Student: The target is an NAD(P)-binding protein from Mucorales, possibly a single domain of it: MTGQRLSGKVAIVTGAASGIGFETAVLFAKEGAKVVCADLNEEGTKRTVAKIAEIVGKEGTSVPFKVDVSKEAEVKALVDKAVDTFGKGYRKETRAGKH

The starting minibinder is: MSEEEIKEEMIKFFRVVGSKEFKRRYRELEKKYSKYIKPGKPAFVANYDPKKLGPVELGDIKSDNEPFDKEAMELIEEMLQ

The predicted pose of the binder on its target:
């Protein structure tokens, strides 16, 4: 039934500290996603990450991130965090090495 | 899609959903569907596939409030233009 619909994907979930956002973050992690748990309530995001680690049975599949989405600079930092942590374009741009 | 293009697309999305204009229109949409949904703190999601460095096909994860969520996504897409 569940388990792999988002395997290999990265999800940024806002509102992740409580309510619908919390439940969405947990569901997506159960479906195999790596999840950035984003919310203005930093402690809430840490609790969500801890719950995900418990449910998934390992750490490192999600990270907390405090953000006010009305602030553009913080949105940029959120996106950078997701890509830097879980997105994987890194190594193909180290091209100078061939070379 | 490059890493920078992926970041730019996600930034645009969150800029819209964090804006005052979106929040006002989203609340109006909640009122329209008040018989079917519980108002509350919304959650917004951007998904991507790091192996393809591009957007994810999201066809299989559906919400219990599909008509509302569909209209909310249409609102977001309108504001992204």
């Amino acid at each position: 039934m569940t388990g792999q619909r988002l395997s290999g994907k990265v999800a940024i979930v806002t509102g992740a500290a409580s309510g619908i956002g919390f439940e969405t973050a947990v569901l997506f992690a159960k479906e195999g996603a790596k999840v950035v748990c984003a919310d203005l309530n930093e402690e809430g995001t840490k609790r969500t990450v801890a719950k995900i680690a418990e449910i998934v049975g390992k750490e490192g599949t999600s990270v907390p991130f405090k953000v006010d989405v009305s602030k553009e600079a913080e949105v940029k930092a959120l996106v950078d965090k997701a890509v830097d942590t879980f997105g994987k374009g890194y190594r193909k741009e180290t091209r100078a090495g061939k070379h | 899609m490059s890493e920078e293009e992926i970041k730019e697309e996600m930034i645009k999305f969150f800029r819209v959903v964090g804006s005052k204009e979106f929040k006002r229109r989203y609340r109006e949409l909640e009122k329209k569907y008040s018989k079917y949904i519980k108002p509350g703190k919304p959650a917004f999601v951007a998904n991507y596939d790091p192996k393809k460095l591009g957007p994810v096909e999201l066809g299989d994860i559906k919400s219990d409030n599909e008509p509302f969520d569909k209209e909310a996504m249409e609102l977001i897409e309108e504001m992204l233009q």

Tutor: Every structure, gain, loss and tie here is a computed estimate, not a measurement.

Student: Rate the binder swaps Glu3→Lys/Ile11→Glu as positive, negative or null for affinity. In the first helix, Glu3 touches target Val83 near the like-charged Asp84, and Ile11 rests on target Lys76 and Val79.

Tutor: Strongly negative, by prediction, so the start remains our reference, the best design so far. No reliable bound arrangement emerges. Putting a charge against target Val79 may outweigh any relief of repulsion, though the swaps aren't separated.

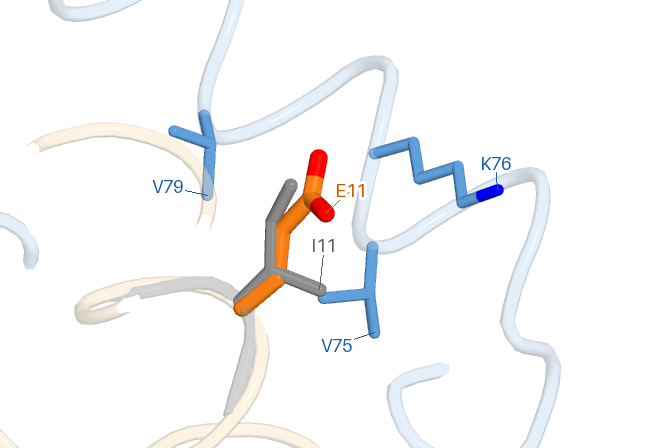
Ile11→Glu near target Val75, Lys76 and Val79, with the old side chain gray, the new one orange and the target's residues blue. Each close-up shows one of several predicted models, with close polar atoms joined by dashes; only those that persist from model to model count as bonds in the text.

Student: Is Tyr48→Trp/Pro50→Gln/Val56→Trp worth it? Tyr48, on the first strand, pairs backbones with target Val10. It and loop residue Pro50 touch target Val10 and Gly87, while Val56 meets target Lys9.

Tutor: Probably not; binding is predicted to fall. The binder's placement becomes uncertain. The tryptophans may be too bulky, or the loop may loosen without proline.

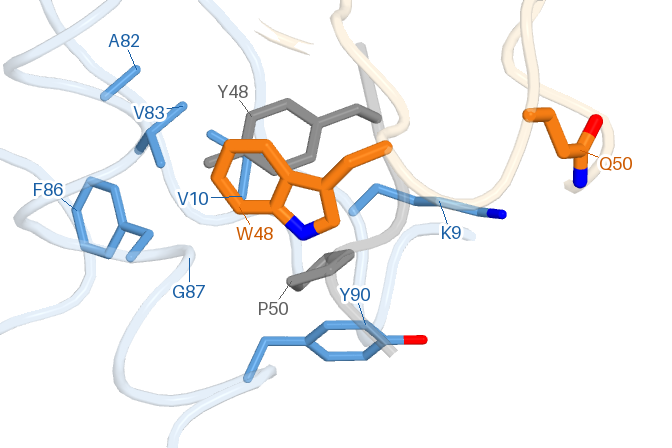
Tyr48→Trp and Pro50→Gln near target Lys9, Val10, Val83 and Gly87.

Student: In what direction would Met10→Lys/Asp49→Gln move binding? Helical Met10 lies against target Ile12 and Val79, and loop residue Asp49 forms a salt bridge with target Lys9.

Tutor: Sharply downward, in the prediction, with no dependable complex. Burying lysine among nonpolar groups and giving up a salt bridge could both be costly.

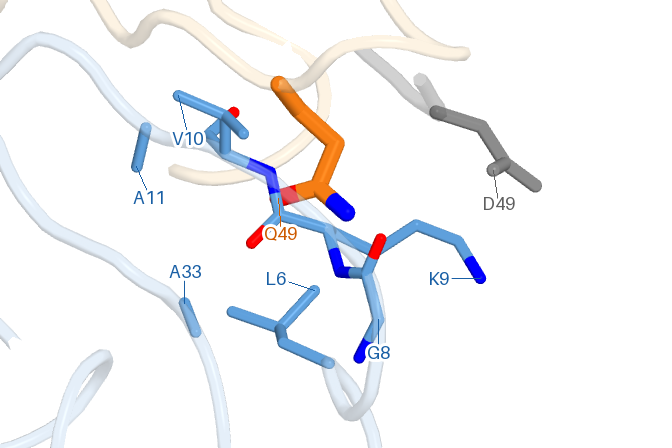
Asp49→Gln near target Gly8, Lys9 and Val10.

Student: Were the binder to carry Ala46→Gly/Leu53→Val, how would it fare? Strand residue Ala46 pairs backbones with target Ile12; Leu53, in a loop, has no lasting contact.

Tutor: It is expected to fare far worse than the reference, and its position is unresolved. Flexible glycine may destabilize the strand, but this design alone cannot assign blame.

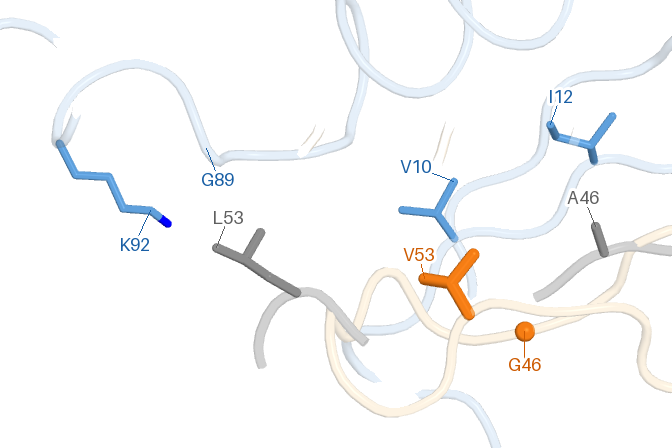
Ala46→Gly/Leu53→Val with target Val10, Ile12, Gly89 and Lys92.

Student: Can Val45→Ala/Ala46→Gln/Asp49→Leu out-bind the reference? Strand residue Val45 touches target Val13 and Phe28, while the other two hold target Ile12 and Lys9.

Tutor: No, the prediction is roughly a tie, and the reference stays. The binder sits differently: Ala45 has no steady partner, Gln46 makes a backbone hydrogen bond to target Thr14, and Leu49 meets target Ala11 and Phe28. Leucine may make up for valine's lost nonpolar contact.

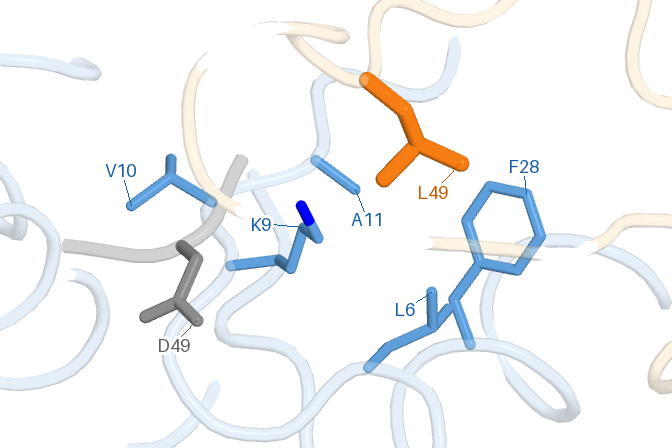
Asp49→Leu near target Lys9, Ala11 and Phe28.

Student: How would you rate Ala43→Phe? That strand alanine sits against target Ile20.

Tutor: Negative for predicted affinity. No clear docking remains, perhaps because a ring overfills a space suited to a methyl group.

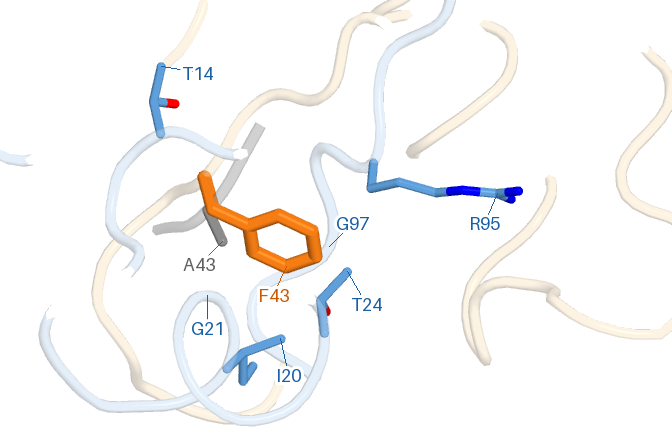
Ala43→Phe near target Ile20, Gly21 and Thr24.

Student: I'm thinking about Glu3→Tyr/Lys41→Tyr/Val56→Arg. Glu3 touches target Val83, Val56 touches target Lys9, and loop residue Lys41 meets target Gly15 and pairs with target Asp39. Worth it?

Tutor: Probably not; weaker binding is predicted, with no trustworthy placement. Tyrosine cannot keep lysine's salt bridge, and arginine may repel target Lys9, but their shares are unknown.

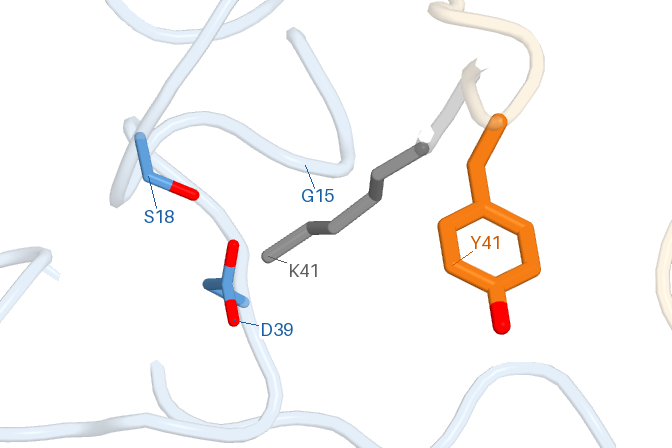
Lys41→Tyr near target Gly15, Ser18 and Asp39.

Student: Which way, if any, would Gly18→Met move binding? This first-helix glycine only grazes target Val69 and Ser70.

Tutor: Downward, as modelled. The complex becomes ill defined; there may be too little room for a long side chain.

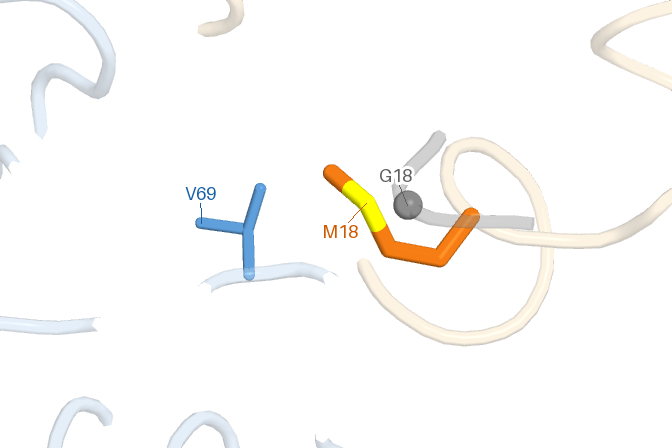
Gly18→Met beside target Val69.

Student: How would a binder with Phe44→Asn fare? Phe44 hydrogen-bonds to target Thr14 through its strand backbone.

Tutor: Much worse than the reference, by prediction, with no settled arrangement. Backbone bonds don't directly explain a side-chain effect, but asparagine is a poor strand former and may disturb them.

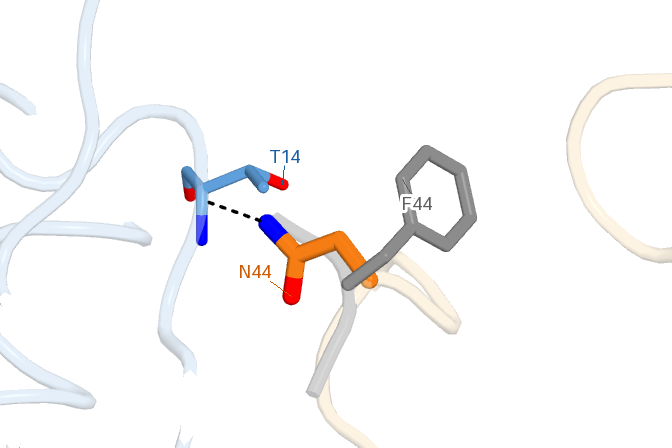
Phe44→Asn beside target Thr14.

Student: Can Phe44→Val, at that same contact with target Thr14, beat the reference?

Tutor: No, it is predicted to fall short, though by less than asparagine. Its docking is also uncertain. Valine suits strands, so phenylalanine's large ring probably contributes something more, perhaps support for the binder's fold.

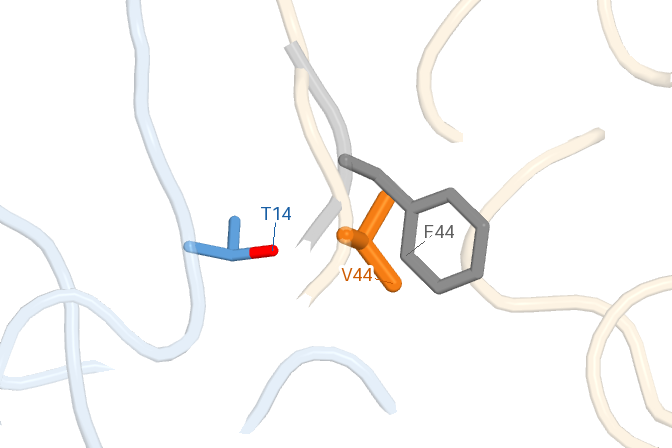
Phe44→Val beside target Thr14.

Student: Rate Val45→Asn, replacing the valine against target Val13 and Phe28.

Tutor: Strongly negative, the calculations suggest, and no convincing complex forms. A polar amide probably suits neither that oily patch nor the strand.

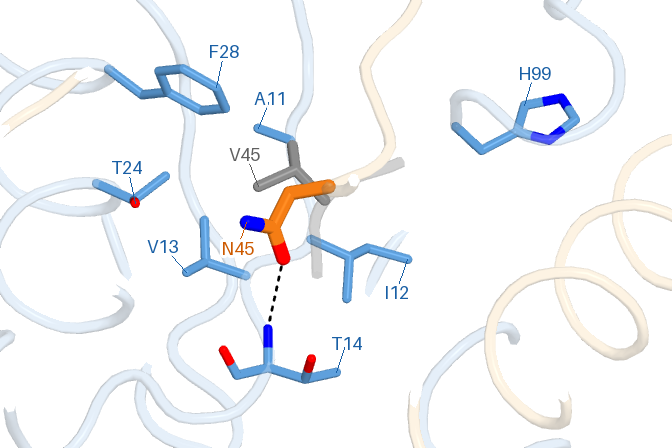
Val45→Asn near target Val13, Thr24 and Phe28.

Student: Is Tyr48→Val worthwhile? Besides its contacts with target Val10, the tyrosine hydrogen-bonds to the backbone of target Ala82 and Gly87.

Tutor: Probably not; binding is expected to drop. The binder can't be placed with confidence, and valine is probably too short to reach the target helix as the ring does.

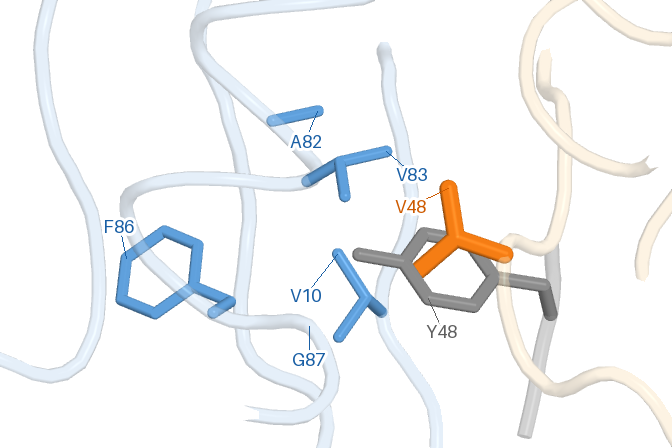
Tyr48→Val near target Val10, Ala82 and Gly87.

Student: In what direction would Ala46→Gly alone move binding, at the backbone pairing with target Ile12?

Tutor: Steeply downward in the prediction, again without a reliable complex, so this swap is damaging even with Leu53 intact. Glycine can make the same backbone bonds, which points to its flexibility or the missing methyl group.

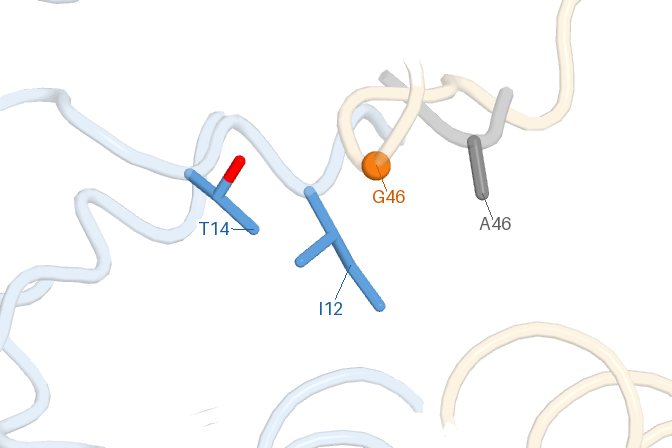
Ala46→Gly near target Ile12 and Thr14.

Student: Were the binder to carry Tyr48→Phe/Glu66→Pro, how would it compare? Tyr48 contacts target Val10, Ala82 and Gly87; Glu66, in the third helix, has no regular target partner.

Tutor: Far better, by prediction, and this becomes the reference. Phe48 keeps the backbone pairing and nestles against target Val10, Val83 and Gly87, while Pro66 has no steady contact. The binder shifts: Lys41 gains a hydrogen bond to target Ser18, Glu57 replaces Asp49 in the salt bridge to target Lys9, Val56 leaves that lysine, and Ile61 trades target Arg5 for Thr24. Losing the hydroxyl may let the ring settle, or proline may stiffen the binder; neither swap can take sole credit.

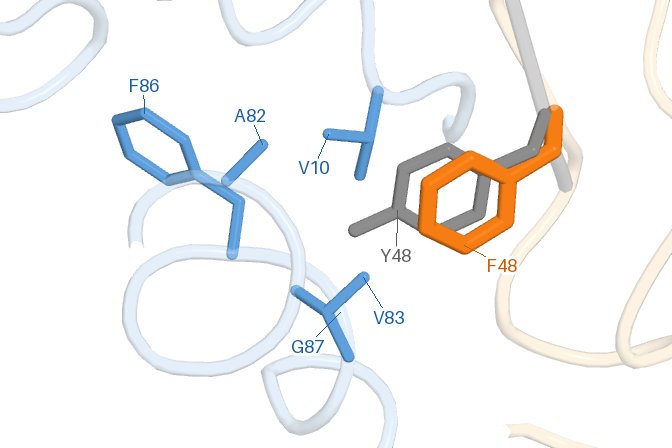
Tyr48→Phe near target Val10, Val83 and Gly87.

Student: Can adding Gly59→Lys out-bind this new reference? Gly59, on the second strand, has no consistent target contact.

Tutor: No, its predicted binding falls far short. Lys59 has no steady partner either, and Ile11 gains contact with target Val75, so the contacts don't explain the loss. The fold may need glycine there.

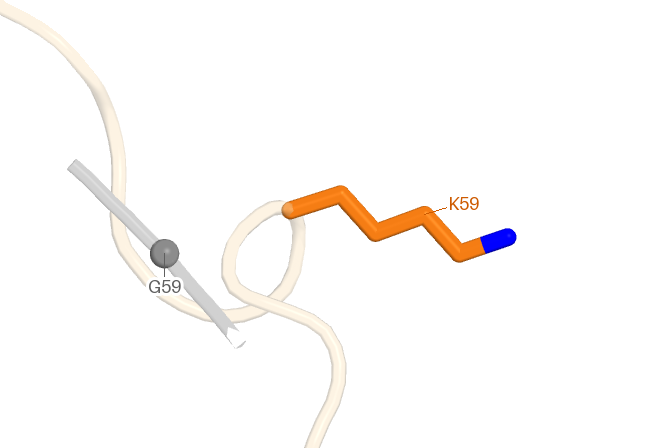
Gly59→Lys, with no target residue close enough to draw.

Student: Rate Lys7→Ile/Phe44→Val/Phe48→Asn. Helical Lys7 touches target Val79 and Val83 and forms a salt bridge with target Asp80. Phe44 pairs with target Thr14, and Phe48 with target Val10.

Tutor: Strongly negative, as computed, with no definite placement. The design gives up a salt bridge and both rings. Phe44→Val is already unfavorable alone in the starting binder, and the others may add to that.

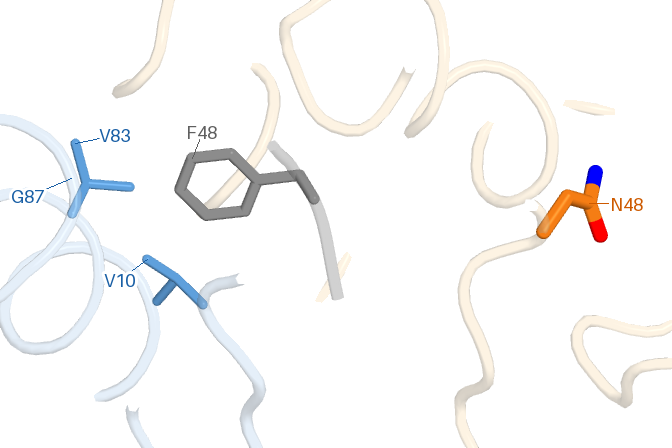
Phe48→Asn near target Val10, Val83 and Gly87.

Student: What about Phe48→Tyr/Leu53→Lys/Asp69→Asn? Phe48 touches target Val10, Val83 and Gly87; loop residue Leu53 and third-helix Asp69 lack steady contacts. Worth it?

Tutor: Probably, yes. A gain in binding is predicted, making this the reference, with Pro66 retained. Tyr48 pairs with target Val10 and touches it and Val83, but no longer Gly87. Lys53 and Asn69 find no lasting partners, so the contacts leave the gain unexplained. It does suggest that removing the hydroxyl is not essential.

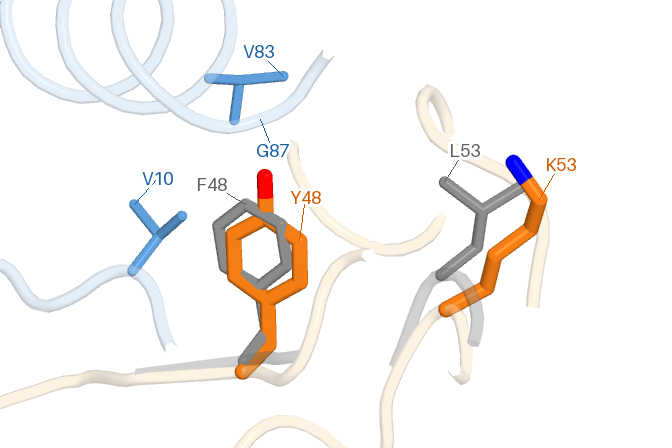
Phe48→Tyr and Leu53→Lys with target Val10, Val83 and Gly87.

Student: Which way would Asp60→Glu move binding? In the reference, this second-strand residue has no persistent target contact.

Tutor: Upward, by prediction, so the swap is kept. Glu60 has no steady contact either, and Lys41 stops touching target Gly15. Neither explains the gain, though glutamate generally suits strands better than aspartate.

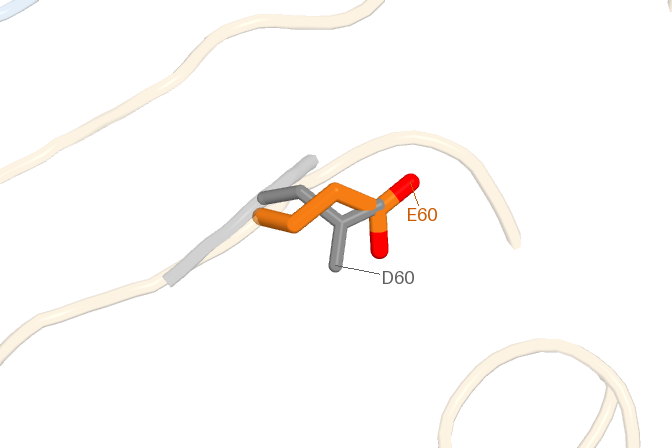
Asp60→Glu, with no target residue close enough to draw.

Student: Which design is best overall?

Tutor: The one carrying Leu53→Lys/Asp60→Glu/Glu66→Pro/Asp69→Asn, predicted to bind far better than the start through a confidently modelled interface: MSEEEIKEEMIKFFRVVGSKEFKRRYRELEKKYSKYIKPGKPAFVANYDPKKKGPVELGEIKSDNPPFNKEAMELIEEMLQ

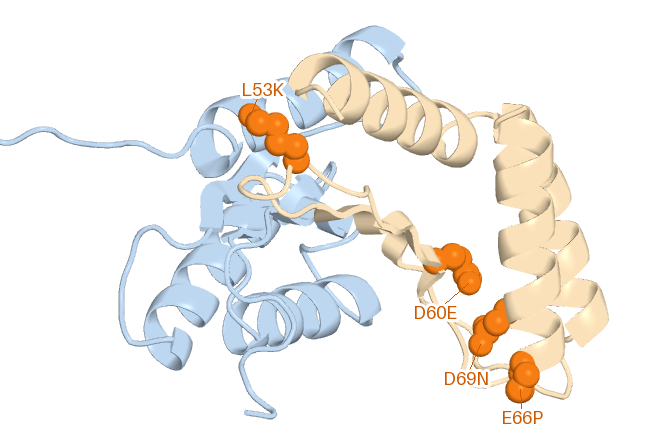
The final complex, with the target pale blue, the binder pale orange and side chains that differ from the start as orange spheres.

Student: What does this target want from a binder?

Tutor: The predictions favor a strand that pairs with the target's own, joining binder Phe44, Ala46 and Tyr48 to the backbone of target Thr14, Ile12 and Val10. Along it, they prefer a small residue at 43 against target Ile20, phenylalanine at 44, nonpolar valine at 45 against target Val13 and Phe28, and tyrosine or phenylalanine at 48.

Beside the strand, the binder's first helix lays Met10, Ile11 and Phe14 over target Ile12, Val75 and Val79. Salt bridges line the edges: binder Glu3 with target Lys88, Lys7 with target Asp80 and Asp84, Lys41 with target Asp39, and Glu57 with target Lys9. No design isolates their individual worth.

The predictions disfavor bulk at binder positions 18 and 43, asparagine at 44 or 45, glycine at 46, lysine at 59 and, less certainly, charges at 10 and 11. All the retained swaps lack steady target contacts, so the favored approach is to preserve the strand and nonpolar helix face while refining the scaffold around them.